# A nanobody against a DnaJ domain-containing protein

The target is a DnaJ domain-containing protein from Gammaproteobacteria.

Target sequence: MLNERRRQESGPAKPSEDLSTAEAYALLELKKGCSPEELKRAYRRMMNRYHPDKLASKGLPEEMMRIATEKTRKIKAAYEHLRQVHSTR

Starting nanobody, numbered sequentially along the chain: QVKLEESGGGLVQAGRSLRLSCAASEHISSNTVLGWFRQAPGKERESVAVINLSNGRTSYADSVKGRFTISRDNAKKTLYLQMNSLKPEDTAVYYCAALSIRYLVVESWGQGTQVTVSS

Every structure and binding outcome described here is a computed prediction, and none has been measured.

Round 1. With threonine in place of Arg57 in CDR2, predicted binding is essentially unchanged. Arginine lies against the target's Glu63 and Arg66, whereas threonine only grazes Glu63. The lost packing may be offset by relief from the repulsion between two arginines. The starting design remains the incumbent.

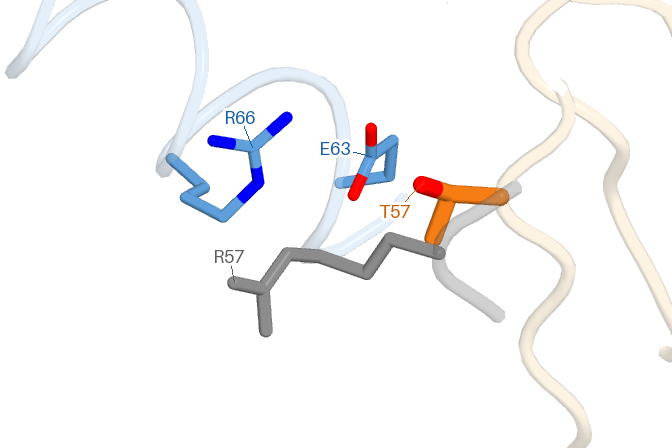
Threonine in place of Arg57 near target Glu63 and Arg66, with the old side chain gray, the new one orange and target residues blue. Each close-up shows one of several predicted models, with close polar atoms joined by dashes; the text follows the consensus of the predictions, so the two can differ.

Round 2. CDR3 receives threonine in place of Leu99 and isoleucine in place of Leu104, and predicted affinity decreases. Position 99 keeps the target's Met64 but loses Pro61. Position 104 keeps target Tyr50, Leu55 and Met64 but loses Ile67 and Ala68. Thinner hydrophobic coverage is a plausible cause, though neither replacement is isolated. Both are dropped.

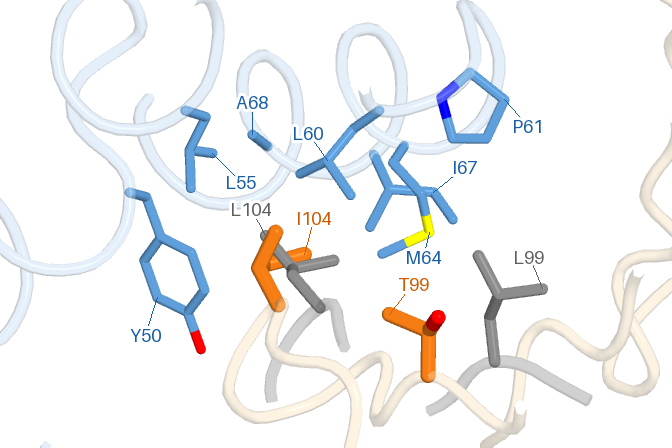
Threonine in place of Leu99 and isoleucine in place of Leu104, with target Tyr50, Pro61, Met64, Ile67 and Ala68.

Round 3. A variant with leucine in place of Ile101 and phenylalanine in place of Arg102 ranks lower. In the incumbent, these CDR3 residues respectively pack against the target's Ile67 and form a salt bridge with its Glu29. Phenylalanine cannot form that bridge, but the variant has no reliable pose from which to judge the cause.

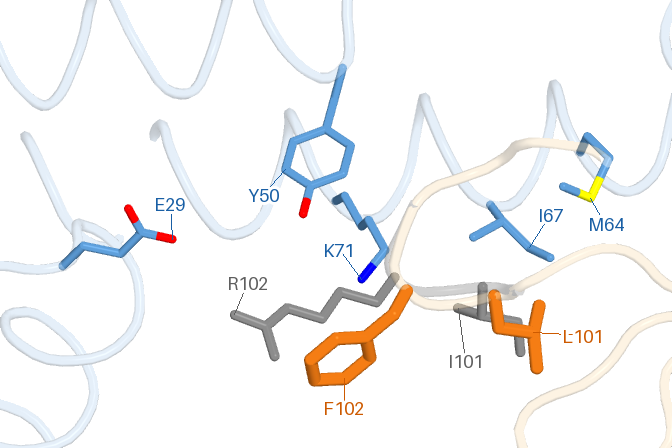
Leucine in place of Ile101 and phenylalanine in place of Arg102, with target Glu29, Tyr50 and Ile67.

Round 4. Isoleucine in place of Ser100 in CDR3 brings a predicted loss. Both side chains merely brush the target's Met64, so the contacts do not explain it. The bulkier residue may disturb the loop's shape, and serine stays.

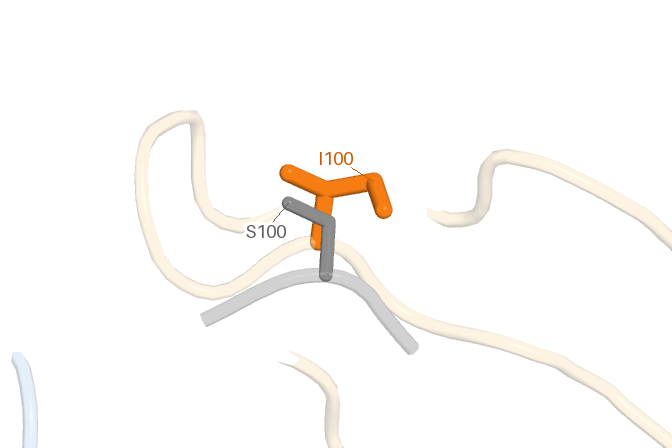
Isoleucine in place of Ser100, with no target residue close enough to be drawn.

Round 5. With arginine in place of Leu99 and glutamine in place of Ile101, predicted affinity decreases sharply. No dependable pose emerges. The original residues cover the target's Pro61, Met64 and Ile67, a nonpolar surface that probably offers little compensation for burying charged or polar groups.

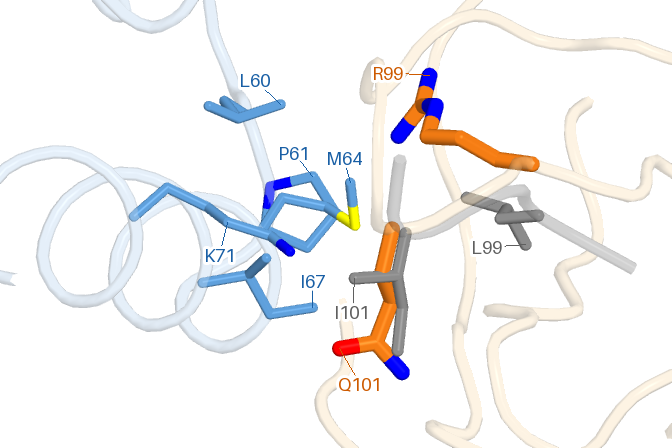
Arginine in place of Leu99 and glutamine in place of Ile101, with target Pro61, Met64 and Ile67.

Round 6. Valine in place of both Ile101 and Leu104 leaves predicted binding about the same. Val101 still meets the target's Ile67, while Val104 gives up target Ile67 and Ala68 and picks up Leu60. Smaller aliphatic residues seem tolerable, which suggests that losing those two contacts does not alone explain round 2. The incumbent stands.

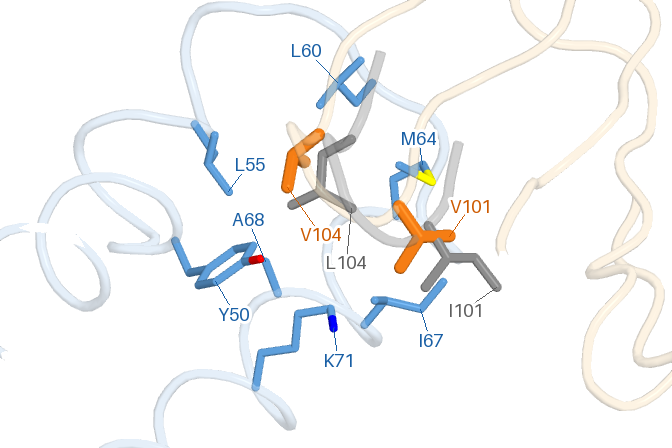
Valine in place of Ile101 and Leu104, with target Tyr50, Leu55, Leu60, Met64 and Ile67.

Round 7. Given leucine in place of Ile101 and methionine in place of Arg102, the nanobody is predicted to bind worse. Leucine preserves the packing on target Ile67. Methionine retains the backbone hydrogen bond to target Tyr50 but has no salt bridge to Glu29. Either that loss or the shape of Leu101, shared with round 3, could be responsible.

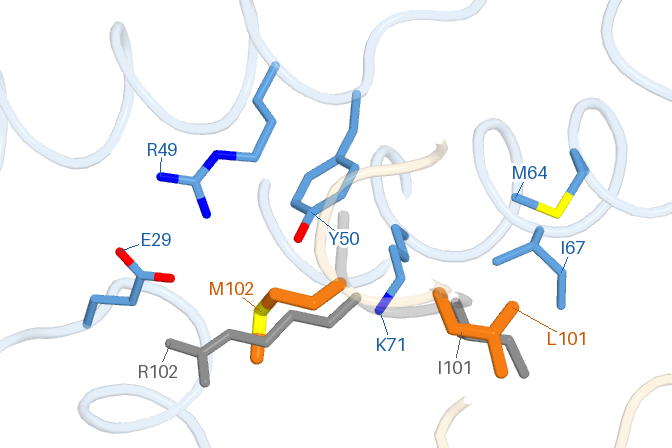
Leucine in place of Ile101 and methionine in place of Arg102, with target Glu29, Tyr50 and Ile67.

Round 8. Leucine in place of Asn52 and glutamate in place of Ser59, both in CDR2, give a large predicted loss. In the incumbent, Asn52 hydrogen-bonds to the target's Glu63 and Ser59 lightly touches it. The variant's pose is uncertain, but removing a hydrogen-bond donor and adding negative charge beside a carboxylate could both be costly.

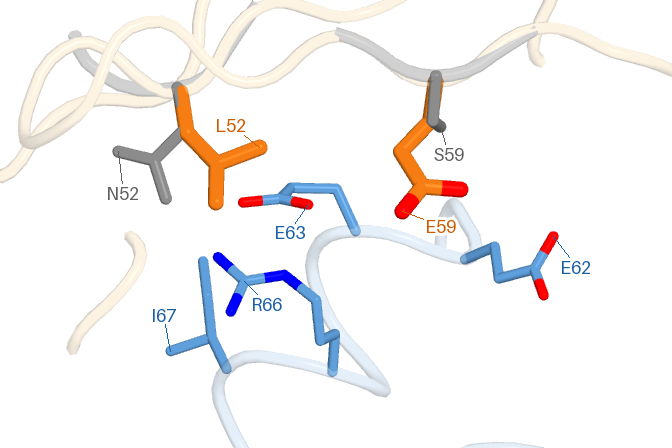
Leucine in place of Asn52 and glutamate in place of Ser59, laid onto the earlier design's pose near target Glu62 and Glu63.

Round 9. Predicted binding is reduced with proline in place of Glu107 in CDR3. Neither residue makes a lasting contact with the target, so any explanation is indirect. Proline may restrict the backbone that supports the loop. The starting design is still the incumbent.

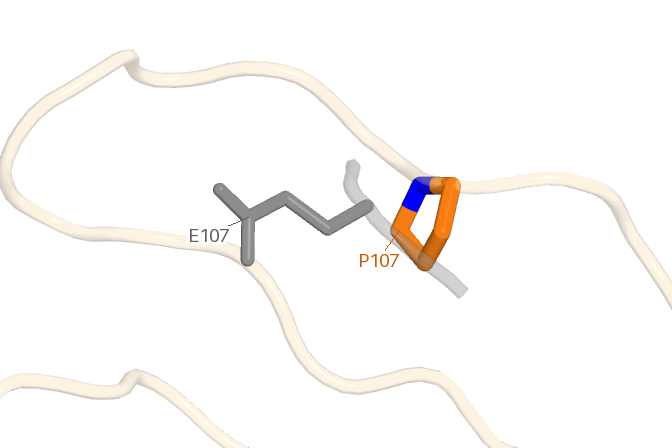
Proline in place of Glu107, with the old binder laid onto the new pose and no target residue near enough to draw.

Round 10. With tyrosine in place of Leu99, predicted affinity increases. The ring covers the same target residues, Pro61 and Met64, perhaps more broadly. The nanobody's Ser59 gains a hydrogen bond to the backbone of target Glu63, while framework residues Phe37 and Ser47 lose Pro61, suggesting a shift in seating. This variant becomes the incumbent.

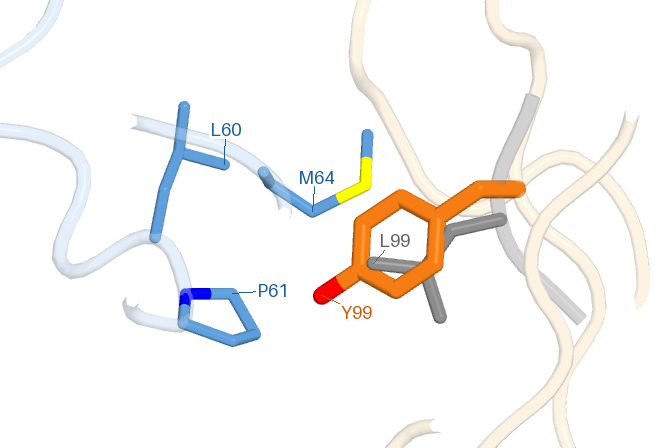
Tyrosine in place of Leu99, with target Leu60, Pro61 and Met64.

Round 11. Tryptophan in place of Tyr103 and methionine in place of Leu104 yield a predicted gain. Either CDR3 aromatic rests against the target's Arg49, but tryptophan offers a wider face. Flexible methionine adds target Leu55 to the incumbent's contacts with Tyr50, Met64 and Ala68, and the nanobody's Ile101 now reaches target Lys71. The credit belongs to the pair, and both are carried forward.

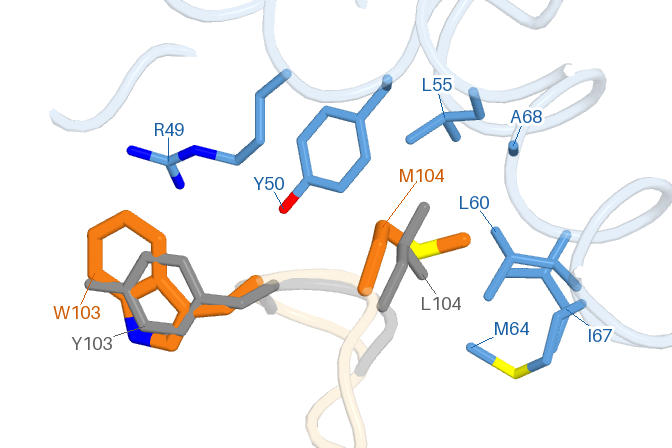
Tryptophan in place of Tyr103 and methionine in place of Leu104, with target Arg49, Tyr50, Leu55, Met64 and Ala68.

Round 12. With tyrosine in place of Met104, the design ranks much lower. Methionine fits among the target's Tyr50, Leu55, Met64 and Ala68, whereas the variant has no trustworthy pose. A rigid, hydroxyl-bearing ring probably suits this site poorly, since leucine and valine are also accommodated.

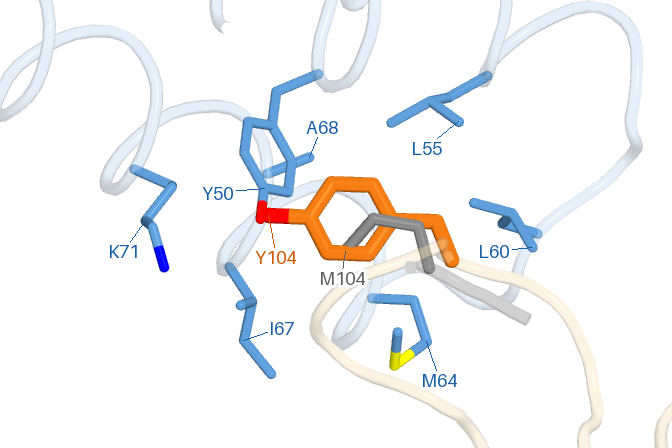
Tyrosine in place of Met104, with target Tyr50, Leu55, Met64 and Ala68.

Round 13. Tryptophan in place of Ile101 greatly reduces predicted binding. It touches the same target residues, Ile67 and Lys71, and the nanobody's Met104 even gains target Leu60. These contacts do not account for the loss, although the large ring may strain the fit. Isoleucine stays.

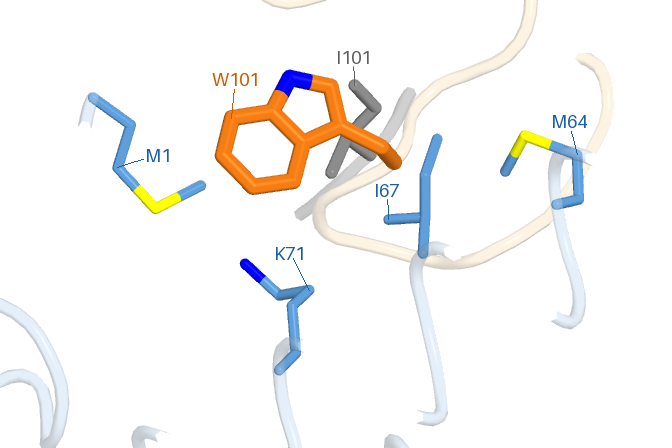
Tryptophan in place of Ile101, with target Met64, Ile67 and Lys71.

Round 14. Asparagine in place of Tyr99 is predicted to bind far worse. It still meets the target's Pro61 and Met64, but presents a small polar amide to their nonpolar side chains. Together with rounds 2 and 5, this suggests that position 99 needs substantial hydrophobic surface.

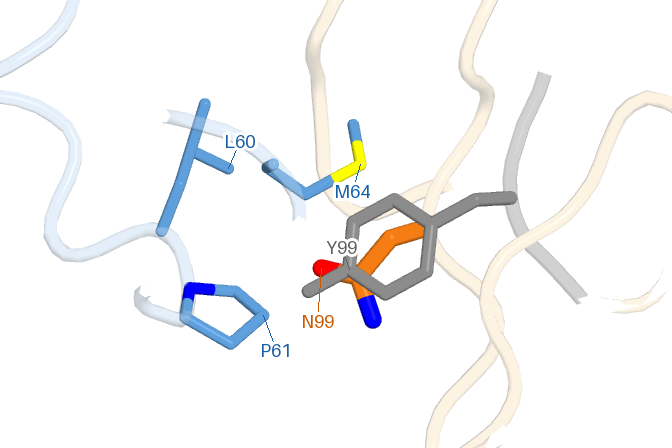
Asparagine in place of Tyr99, with target Leu60, Pro61 and Met64.

Round 15. With serine in place of Val33 in CDR1, the predicted loss is large. Valine packs against the target's Met64, while serine only skims Met64 and Ile67. A new contact between the nanobody's Met104 and target Leu60 apparently cannot make up for this, and valine is retained.

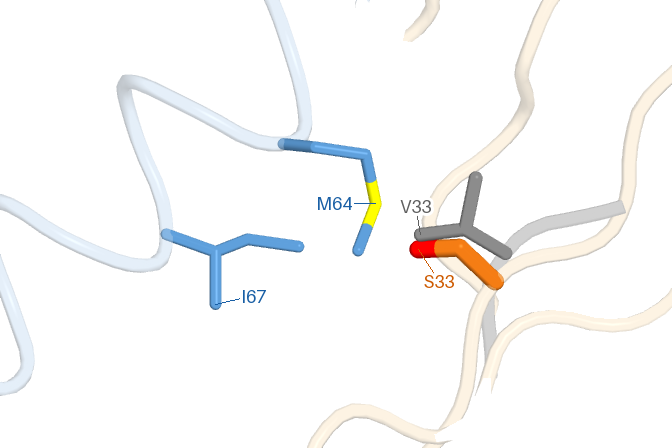
Serine in place of Val33, with target Met64 and Ile67.

Round 16. Alanine in place of the nanobody's Val50 in CDR2, with leucine in place of Tyr99, improves predicted binding. Both positions still contact the target's Pro61, and position 99 keeps Met64. Framework Phe37 and Ser47 regain Pro61, and the nanobody's Arg57 gains a salt bridge to target Glu70. The smaller pair may let Pro61 settle against the framework, though neither replacement is tested alone here. This is the new incumbent.

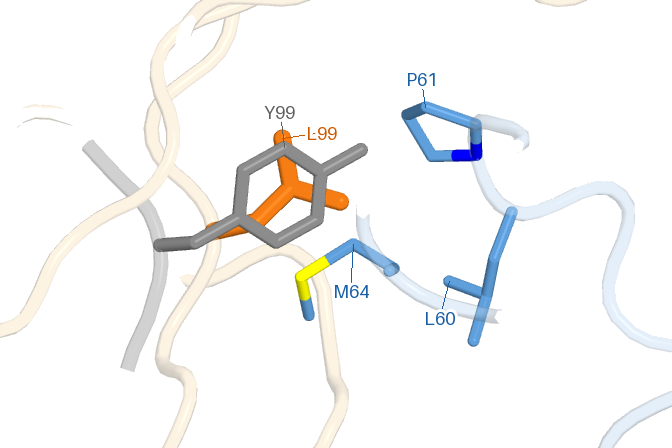
Leucine in place of Tyr99, with target Leu60, Pro61 and Met64.

Round 17. Predicted affinity decreases with tryptophan in place of Ser100. Like serine, it scarcely reaches the target's Met64, and the nanobody's Ile101 loses a backbone hydrogen bond to target Tyr50. As in round 4, bulk here adds no packing and may distort the loop.

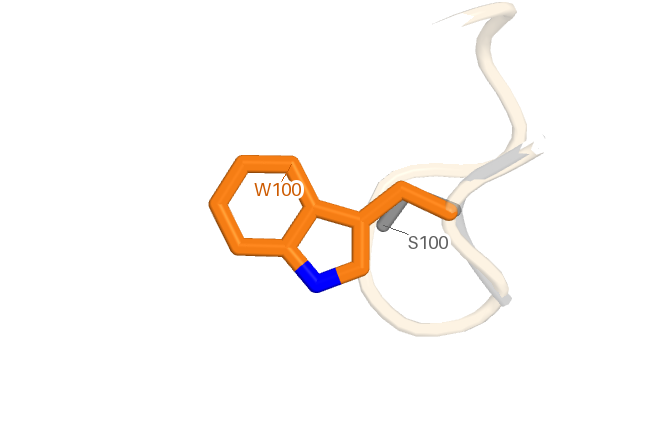
Tryptophan in place of Ser100, with no target residue within drawing range.

Round 18. A variant with phenylalanine in place of Thr58 in CDR2 and proline in place of Arg102 ranks lower. Position 58 loses a marginal contact with target Arg66. Proline keeps the backbone hydrogen bond to target Tyr50 but forfeits the one to Arg49 and the Glu29 salt bridge. The nanobody's Arg57 also loses its bridge to target Glu70, and Ile101 its bond to target Tyr50. These losses plausibly add up, but cannot be assigned to one replacement.

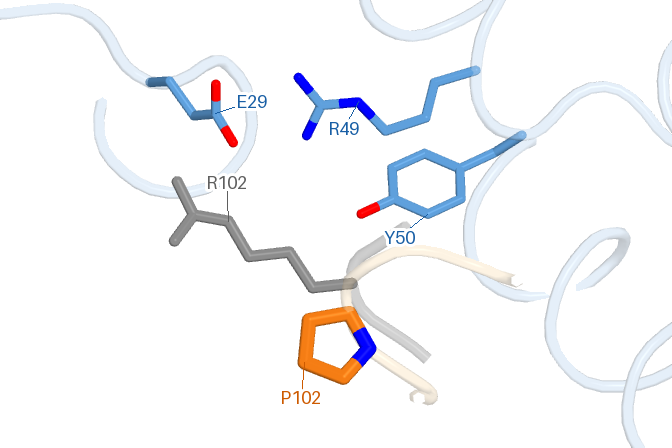
Proline in place of Arg102, with target Glu29, Arg49 and Tyr50.

Round 19. Tyrosine in place of Arg102 makes no appreciable difference to predicted affinity. It packs against and hydrogen-bonds to the target's Glu29 and Arg49, keeps the backbone bond to Tyr50, and removes the positive charge beside Arg49. These changes may offset the lost salt bridge. Elsewhere, the nanobody's Met104 gains target Leu60 and Ile101 loses its backbone bond to target Tyr50, so that bond seems dispensable. The incumbent keeps arginine.

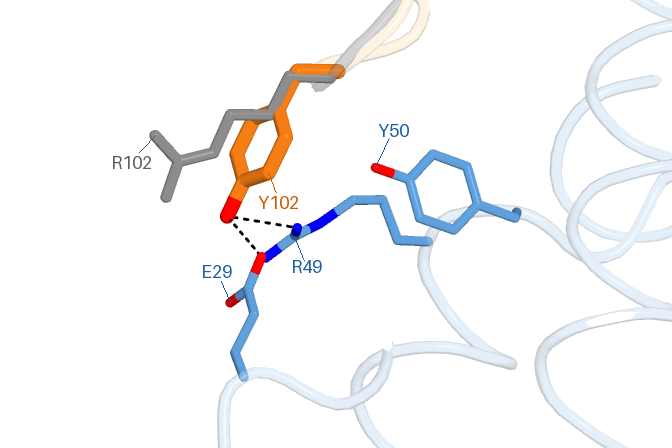
Tyrosine in place of Arg102, with target Glu29, Arg49 and Tyr50.

The best design overall comes from round 16. It differs from the start by Ala50, Trp103 and Met104, has a confidently modelled interface, and is predicted to bind far better.

Final sequence: QVKLEESGGGLVQAGRSLRLSCAASEHISSNTVLGWFRQAPGKERESVAAINLSNGRTSYADSVKGRFTISRDNAKKTLYLQMNSLKPEDTAVYYCAALSIRWMVVESWGQGTQVTVSS

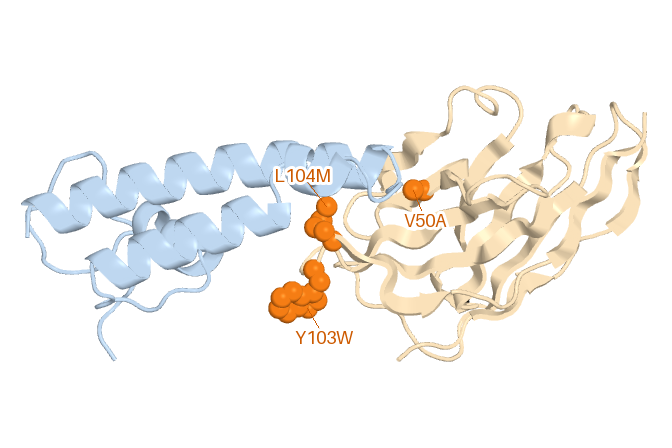
The final complex, with the target pale blue, the nanobody pale orange and side chains that differ from the start as orange spheres.

The predictions favor hydrophobic coverage of the target's Pro61, Met64 and Ile67 and the neighboring Tyr50, Leu55 and Ala68. On the nanobody, this means valine at 33, leucine or tyrosine at 99, a compact branched residue such as isoleucine at 101, and a nonaromatic hydrophobe at 104. Met104 does best, in company with Trp103 against target Arg49. Leu99 fares well alongside Ala50, with framework Phe37 and Ser47 also meeting target Pro61.

Around this core, the predictions favor polar partners: Asn52 and Ser59 for the target's Glu63, and arginine or tyrosine at 102 for its Glu29. The nanobody's Arg57 pairs with target Glu63 and Glu70 in the final design, although threonine serves about equally in the starting one. They disfavor small polar residues at nanobody positions 33 and 99, bulk at 100, large rings at 101 and 104, proline at 107, and the combination of Leu52 and Glu59 beside the target's acidic side chains.